How does a protein grip a surface that mixes exposed hydrophobic side chains, positive charges and open stretches of backbone? Each calls for a different partner: nonpolar surface, acidic groups or well-aligned hydrogen bonds. We meet this problem on a JAB domain-containing protein from Pseudomonadota, and our binder is a nanobody. All structures and outcomes here are computed predictions, and none has been measured.

The target sequence: MMSFQLAAKQHALEQAPKESCGIVVNDEYYPCLNIADTPEDNFSIHPKDFLRARSKGKLQYIVHSHPLGQPVSEPDIIACKNTKIKWYIYLNTTDEWLIINP

The starting nanobody: QVQLQESGGGLVQAGGSLRLSCAASGSLIRNLVVDWDRQAPGKQRELVATILDDGDAEYADSVKGRFTISRDNAKNTVYLQMNSLKPEDTAVYYCNAIRSLIAKDMAIYWGQGTQVTVSS

This is the structural model for those sequences.
């Protein structure tokens, strides 16, 4: 398990039952505030957290969690394609990672 | 579908100036957060300047006072004016834009890059 996955898992466990979200920049995970209206089943990355993290280097991955172990959703697949970068999803209930390629 | 086209790169002597352009199509530039980042050979990519949708600008410490980011809504273009250029500014410069950071609607667009070479 890569070091960013360990940090992202810790963030996901801390935020449950809300979805955690963050980004990987230069191989490091940066947690971001989830400002979605219904954060238990959606995420919206706080813009200032996103920009602060992105200022550290190359944005590599979008990361979020599914606290109830929900499978990859069609909206996640579409969004990943639109961003053209890989997404990592942590499943709290099974301690597994799902990966979406753009 | 938003597309970004960078231009304005080239070879310049130290102390000189260049203006990079990032022209958008498929969306209005005023609705986007636009940034420039750069990557020099063998170095990590770094954020250089950002212009927010409200017009506020932010800069990396290494370029403050020398670079200015601006937006021309009529031309649907963001500019990076680079003055007092140094050899360490040599890099590929990328224009990128953010329309939405909401999961269902996330929209981030990546430029192709323009080379800037500053000779001593």
């Amino acid at each position: 398990m890569m070091s960013f996955q360990l940090a992202a898992k810790q963030h996901a466990l801390e935020q449950a039952p809300k979805e955690s979200c963050g980004i990987v920049v230069n191989d490091e995970y940066y947690p971001c505030l989830n400002i979605a209206d219904t954060p238990e089943d959606n995420f919206s990355i706080h813009p200032k957290d996103f920009l602060r993290a992105r200022s550290k280097g190359k944005l590599q991955y979008i990361v979020h969690s599914h606290p109830l172990g929900q499978p990859v959703s069609e909206p996640d697949i579409i969004a990943c394609k639109n961003t053209k970068i890989k997404w990592y999803i942590y499943l709290n209930t099974t301690d597994e990672w799902l990966i979406i390629n753009p | 579908q938003v597309q970004l086209q960078e231009s304005g790169g080239g070879l310049v002597q130290a102390g000189g100036s260049l203006r990079l352009s990032c022209a958008a199509s498929g969306s209005l530039i005023r609705n986007l957060v636009v940034d420039w980042d750069r990557q020099a050979p063998g170095k990590q990519r770094e954020l250089v300047a950002t212009i927010l949708d409200d017009g506020d600008a932010e800069y990396a410490d290494s370029v403050k006072g020398r670079f200015t980011i601006s937006r021309d809504n009529a031309k649907n273009t963001v500019y990076l004016q680079m003055n007092s250029l140094k050899p360490e500014d040599t890099a590929v410069y990328y224009c990128n834009a953010i329309r939405s950071l909401i999961a269902k609607d996330m929209a981030i667009y990546w430029g192709q890059g323009t080379q800037v070479t500053v000779s001593s």

Numbering runs sequentially along each chain and follows no antibody scheme. Every change is made in the binder, and each mutant is compared with the parent, the best design so far.

In the starting model, the binder's CDR3 follows the target's loop from N42 to I45 and reaches helical F50 and T83. Binder D35 and D37 form salt bridges with target R54, while framework W110 hydrogen-bonds to the backbone of target T83.

## Mutant 1: Proline and valine

Problem: What does D35P+I108V do to the predicted strength of the complex?

Solution: It weakens it greatly, and no reliable pose emerges. Proline removes the CDR1 charge that pairs with target R54, while valine shortens a CDR3 side chain resting against target F50 and T83. Either could be responsible.

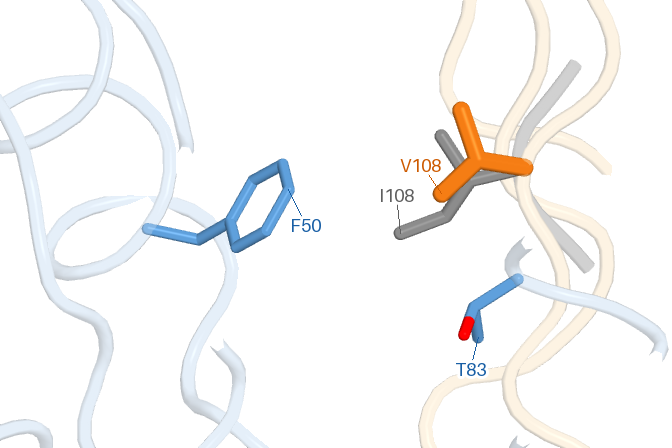
I108V near target F50 and T83, with the old side chain gray, the new one orange and target residues blue. Here and below, any dashes link polar atoms that lie close in one sampled model; some don't hold up in repeat predictions, and the text doesn't count them.

## Mutant 2: Two leucines

Problem: Does L52I+L101R cost us any predicted binding?

Solution: Yes, a great deal, and the model cannot place the binder confidently. In the parent, L52 of CDR2 only grazes target L51. L101 of CDR3 nestles against target I45, P47 and F50 and makes a backbone hydrogen bond with I45. A charge in that nonpolar patch is the likelier culprit.

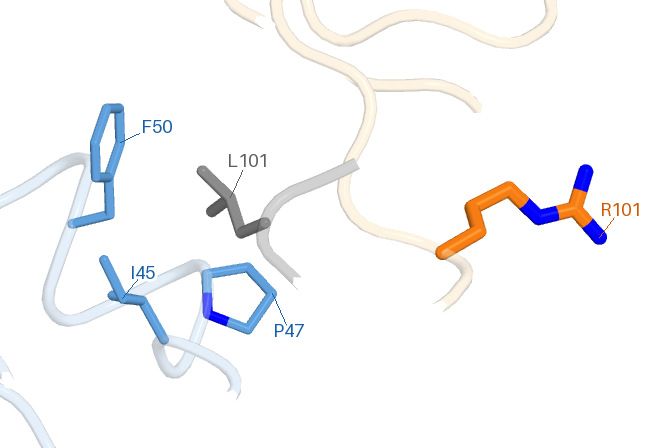
L101R laid onto the parent's pose, beside target I45, P47 and F50.

## Mutant 3: Along CDR3

Problem: Is A103D+M106V predicted to bind better or worse than the parent?

Solution: Worse. A103 pairs its backbone with target F43, whereas aspartate merely brushes target S44. Valine keeps methionine's contacts with target T83 and W87 but misses F43 and I62. Binder L101 also loses its backbone bond, suggesting that the loop has slipped.

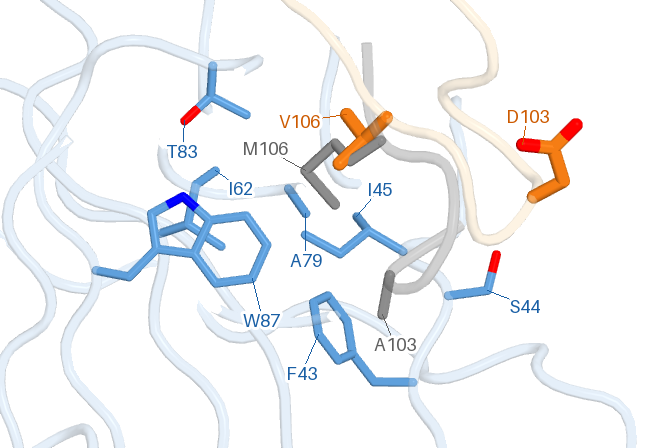
M106V and A103D near target F43, S44, I62, T83 and W87.

## Mutant 4: Larger side chains

Problem: Would V33Y+T50R help or hurt the modelled interaction?

Solution: Neither, really. Both positions, in CDR1 and CDR2, already touch target L51. Tyrosine extends to target P47, and arginine adds a hydrogen bond to the backbone of target L51. There seems to be room here, but the extra contacts bring no clear gain.

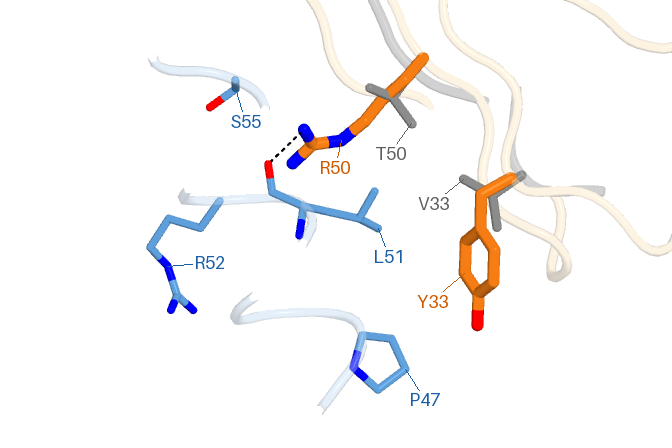
T50R and V33Y near target P47, L51, R52 and S55.

## Mutant 5: An acid and an isomer

Problem: What happens to the complex's predicted strength with T50D+L101I?

Solution: It falls sharply. Aspartate still touches target L51, but isoleucine gives up leucine's backbone bond and its contacts with target I45, P47 and F50, only skimming S44. Shape may matter as much as hydrophobicity here, though the new acid could share the blame.

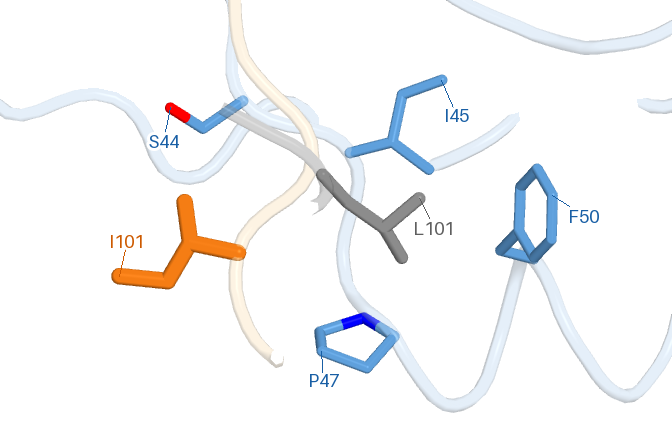
L101I near target S44, I45, P47 and F50.

## Mutant 6: The CDR3 methionine

Problem: Does M106I carry a cost in predicted binding?

Solution: No, binding holds, and we keep the parent. Isoleucine retains target T83 and W87 and trades F43 and I62 for A79, while other contacts shift around the interface. This hydrophobic patch apparently accepts more than one aliphatic shape.

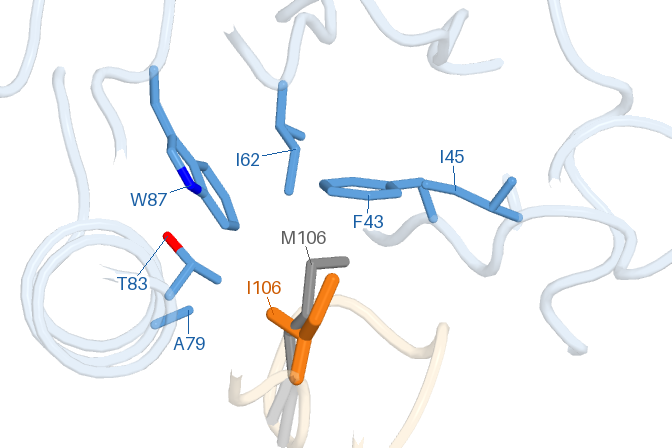
M106I among target F43, I62, A79, T83 and W87.

## Mutant 7: An amide in CDR3

Problem: Should we expect I98N to bind better or worse than the parent?

Solution: Far worse, with no dependable pose. I98 lies against the ring of target F50. Asparagine is similar in size but polar, so it probably covers that ring poorly. This time a single change accounts for the loss.

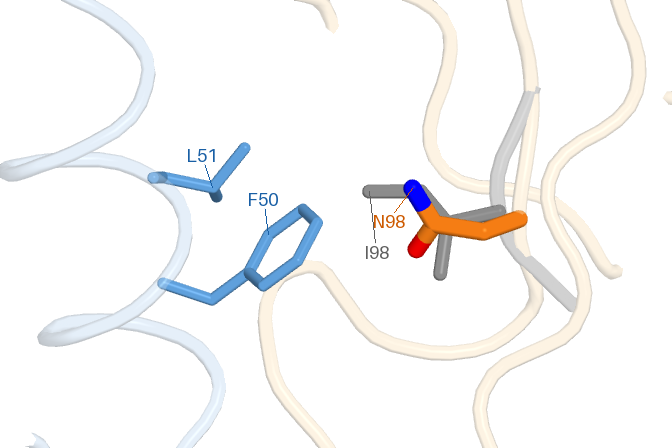
I98N laid onto the parent's pose, near target F50 and L51.

## Mutant 8: Opposite charges

Problem: Is N96D+I102R predicted to help or hurt the interaction?

Solution: It helps, and this mutant becomes the parent. Within CDR3, arginine settles against target S44, which isoleucine only grazed. D96, like the asparagine before it, is at the fringe of target R54, where a negative charge may be welcome. We cannot divide the credit.

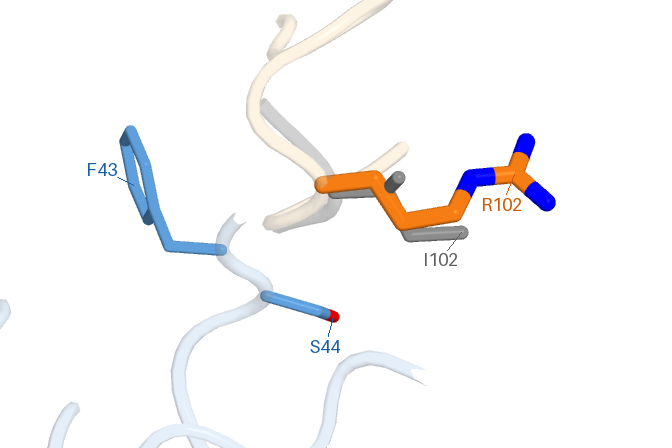
I102R beside target F43 and S44.

## Mutant 9: Three interface positions

Problem: What does D35E+I98Y+A103P do to the computed strength of the complex?

Solution: It weakens it severely. Glutamate preserves the salt bridge to target R54, and tyrosine still meets target F50. Proline touches target F43 and P75 but loses the backbone bond to F43. Its lack of an amide hydrogen offers a plausible, unproven explanation.

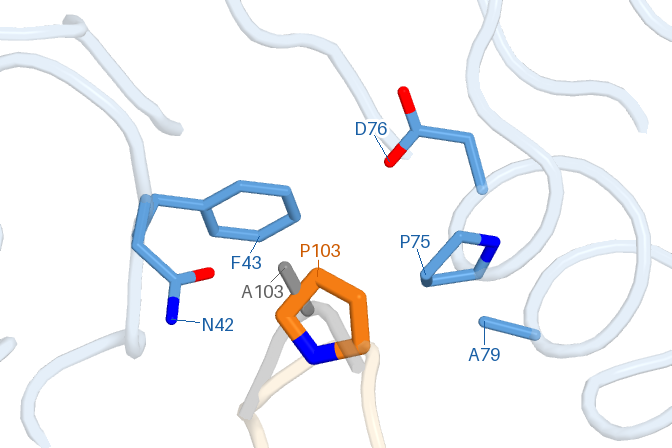
A103P near target N42, F43 and P75.

## Mutant 10: An acid in CDR1

Problem: Do we give up any predicted binding with N31D?

Solution: No, it stays about level, and the parent remains. Neither asparagine nor aspartate makes lasting contact with the target, so the charge presumably has no partner.

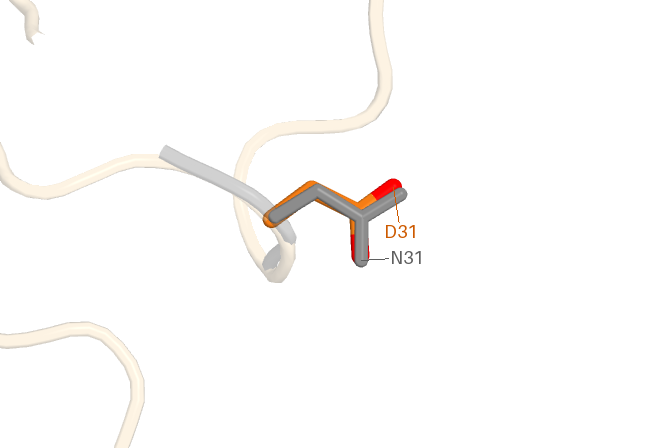
N31D, with no target residue close enough to draw.

## Mutant 11: Aliphatic swaps

Problem: Would R102L+M106V+I108L bind better or worse than the parent in the model?

Solution: Much worse, and its placement is uncertain. These changes replace the arginine beside target S44, shorten the side chain reaching target F43 and I62, and reshape the one against target T83. Hydrophobicity alone seems insufficient for CDR3.

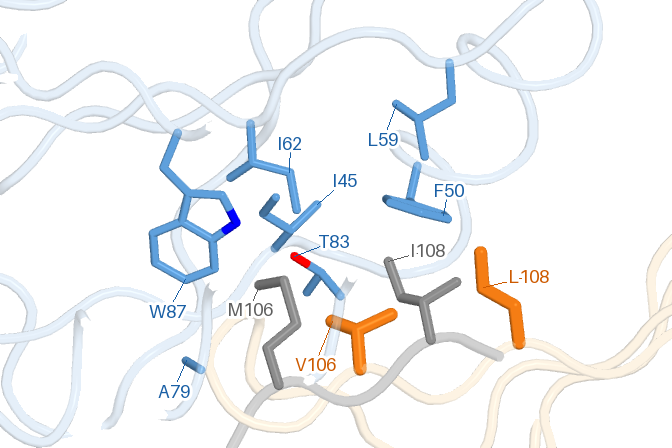
M106V and I108L near target F50, I62, T83 and W87.

## Mutant 12: Proline in CDR1

Problem: Does L28P help or hurt the predicted interaction?

Solution: Neither, so the parent stands. Leucine and proline both stay clear of the target, which probably explains why a backbone constraint is tolerated here.

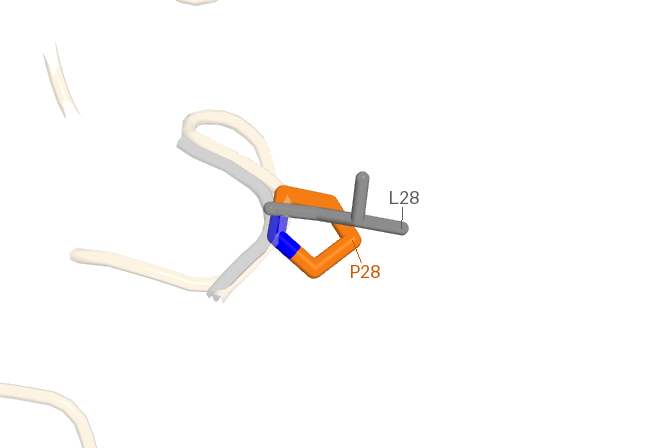
L28P, with no target residue near enough to show.

## Mutant 13: Reshaping CDR3

Problem: How does L101V+A103P+M106F affect the complex's predicted strength?

Solution: It drops steeply, leaving no trustworthy pose. Valine shortens the side chain against target P47 and F50, proline alters the backbone paired with target F43, and phenylalanine brings a rigid ring toward target W87. Any of these might unseat the loop.

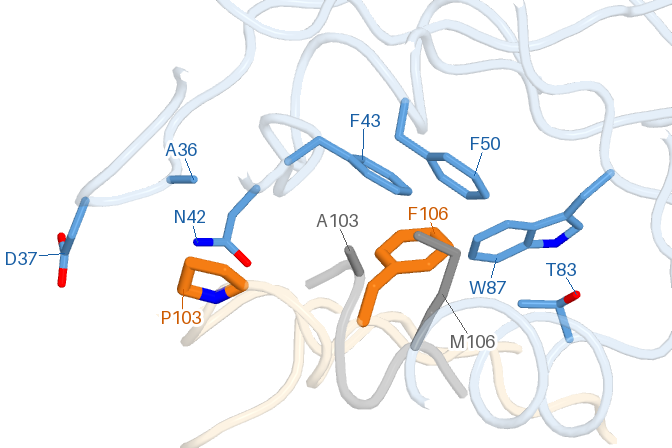
M106F and A103P near target N42, F43, T83 and W87.

## Mutant 14: Trimming CDR1 and CDR2

Problem: Does V33G+D53T+E58G cost us predicted binding?

Solution: No, it gains binding and becomes the parent. Positions 33 and 53 have no persistent target contact, either in the previous parent or here. Glycine at 58 gives up a salt bridge to target K48 and just brushes target L51. These contacts do not explain the improvement.

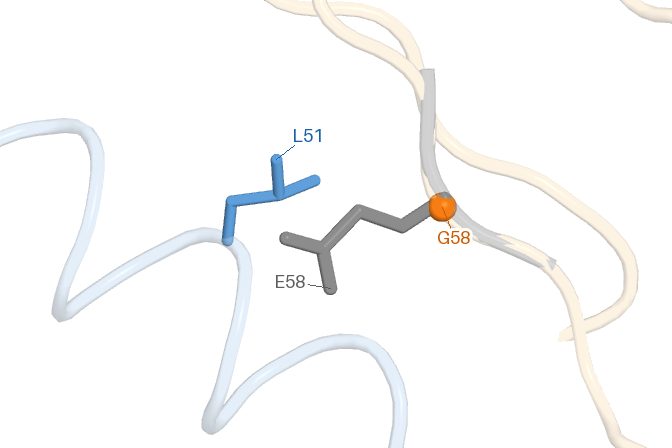
E58G near target L51, with the old binder laid onto the new pose.

## Mutant 15: Tryptophan and its companions

Problem: Is R99I+A103W+I108N expected to bind better or worse than the parent?

Solution: Far worse. Position 99 loses its faint contact with target N82. Tryptophan keeps the backbone bond to target F43 and spreads across N42, P75, D76 and W87. Asparagine exchanges packing against target T83 for hydrogen bonds to T83 and K84, while binder W110 loses its bond to T83. New contacts need not repay those they displace.

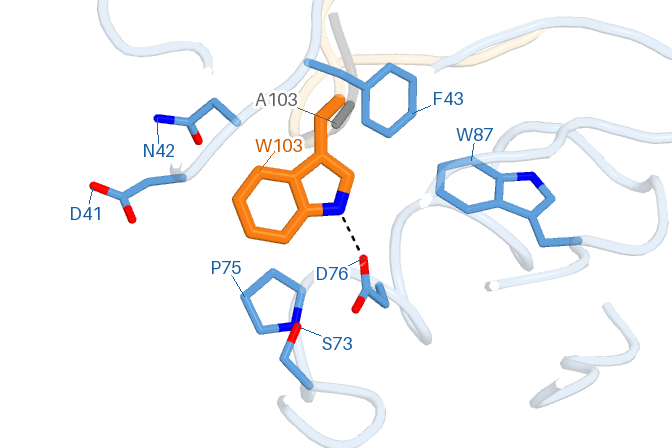
A103W near target N42, F43, P75, D76 and W87.

## Mutant 16: Acids and an aromatic

Problem: Would D35E+D56A+Y59F help or hurt the computed interaction?

Solution: Hurt. Glutamate retains the salt bridge to target R54, and binder D96 gains one, but binder R45 now sits near that same positive charge. In CDR2, alanine forfeits a salt bridge to target K48, and phenylalanine loses a light touch on target S55. The altered charge balance may be responsible.

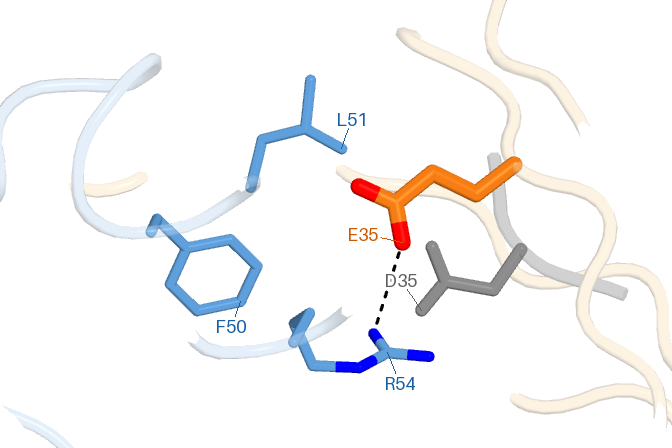
D35E near target F50, L51 and R54.

## Mutant 17: Glycine and threonine

Problem: What does D56G+I108T do to the modelled strength of the complex?

Solution: It weakens it greatly. Glycine removes the salt bridge to target K48. Threonine still touches target T83 and adds hydrogen bonds to T83 and K84, yet binder W110 again loses its bond, and binder M106 leaves target W87. Both changes echo earlier losses, but neither is isolated.

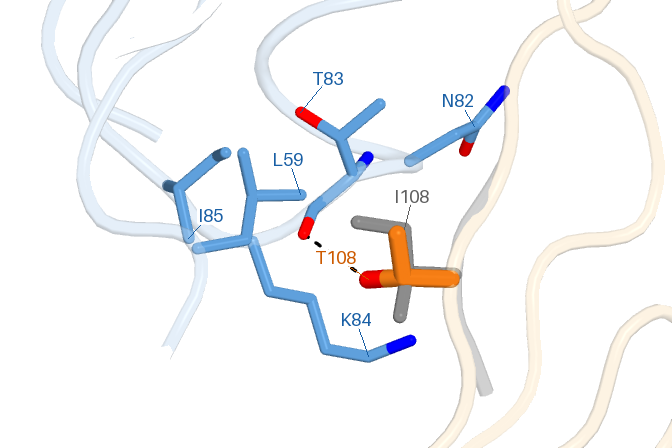
I108T near target N82, T83, K84 and I85.

## Mutant 18: Position 33 again

Problem: Is there a predicted cost in binding for G33I?

Solution: No, there is a gain, and we keep the change. Glycine makes no lasting contact, whereas isoleucine reaches from CDR1 to target F50. Covering more of that ring probably explains the benefit.

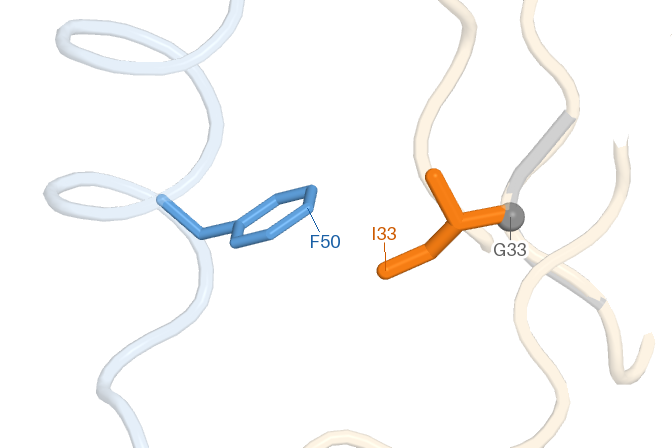
G33I beside target F50.

## What the target asks for

This last mutant is the best overall and is predicted to bind far better than the start. It carries V33I+D53T+E58G+N96D+I102R, and its interface is modelled with confidence.

The final sequence: QVQLQESGGGLVQAGGSLRLSCAASGSLIRNLIVDWDRQAPGKQRELVATILTDGDAGYADSVKGRFTISRDNAKNTVYLQMNSLKPEDTAVYYCDAIRSLRAKDMAIYWGQGTQVTVSS

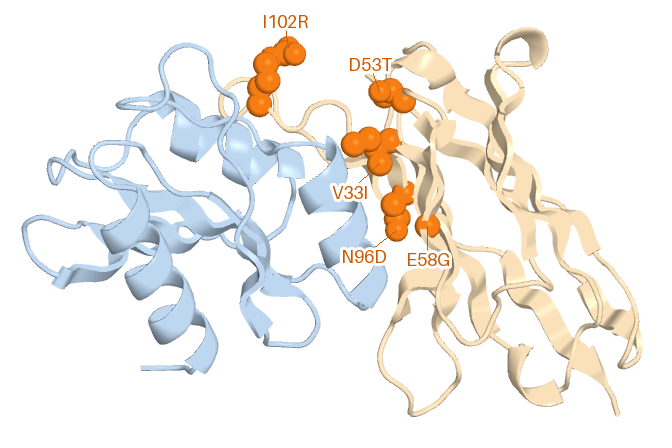
The final complex, with the target pale blue, the binder pale orange and side chains that differ from the start as orange spheres.

The predictions favor nonpolar cover for target F50, supplied by binder I33, I98 and L101. They favor keeping the backbones of binder L101 and A103 paired with target I45 and F43, with R102 alongside target S44. Position 106 suits methionine or isoleucine against target T83 and W87, while binder I108 and W110 hold the region around target T83.

They also favor acids facing the target's positive charges: binder D35 and D37 at R54, with D96 nearby, and binder D54 and D56 at K48. The salt bridge from binder position 58 appears dispensable, and positions 28 and 31 tolerate the changes tried.

The clearest thing to avoid is a polar amide at binder position 98. Replacing binder D35, D56, L101, A103 or I108 also looks risky, although each was changed only in combination. On this surface, the predictions favor preserving hydrophobic fit and backbone pairing over simply adding contacts.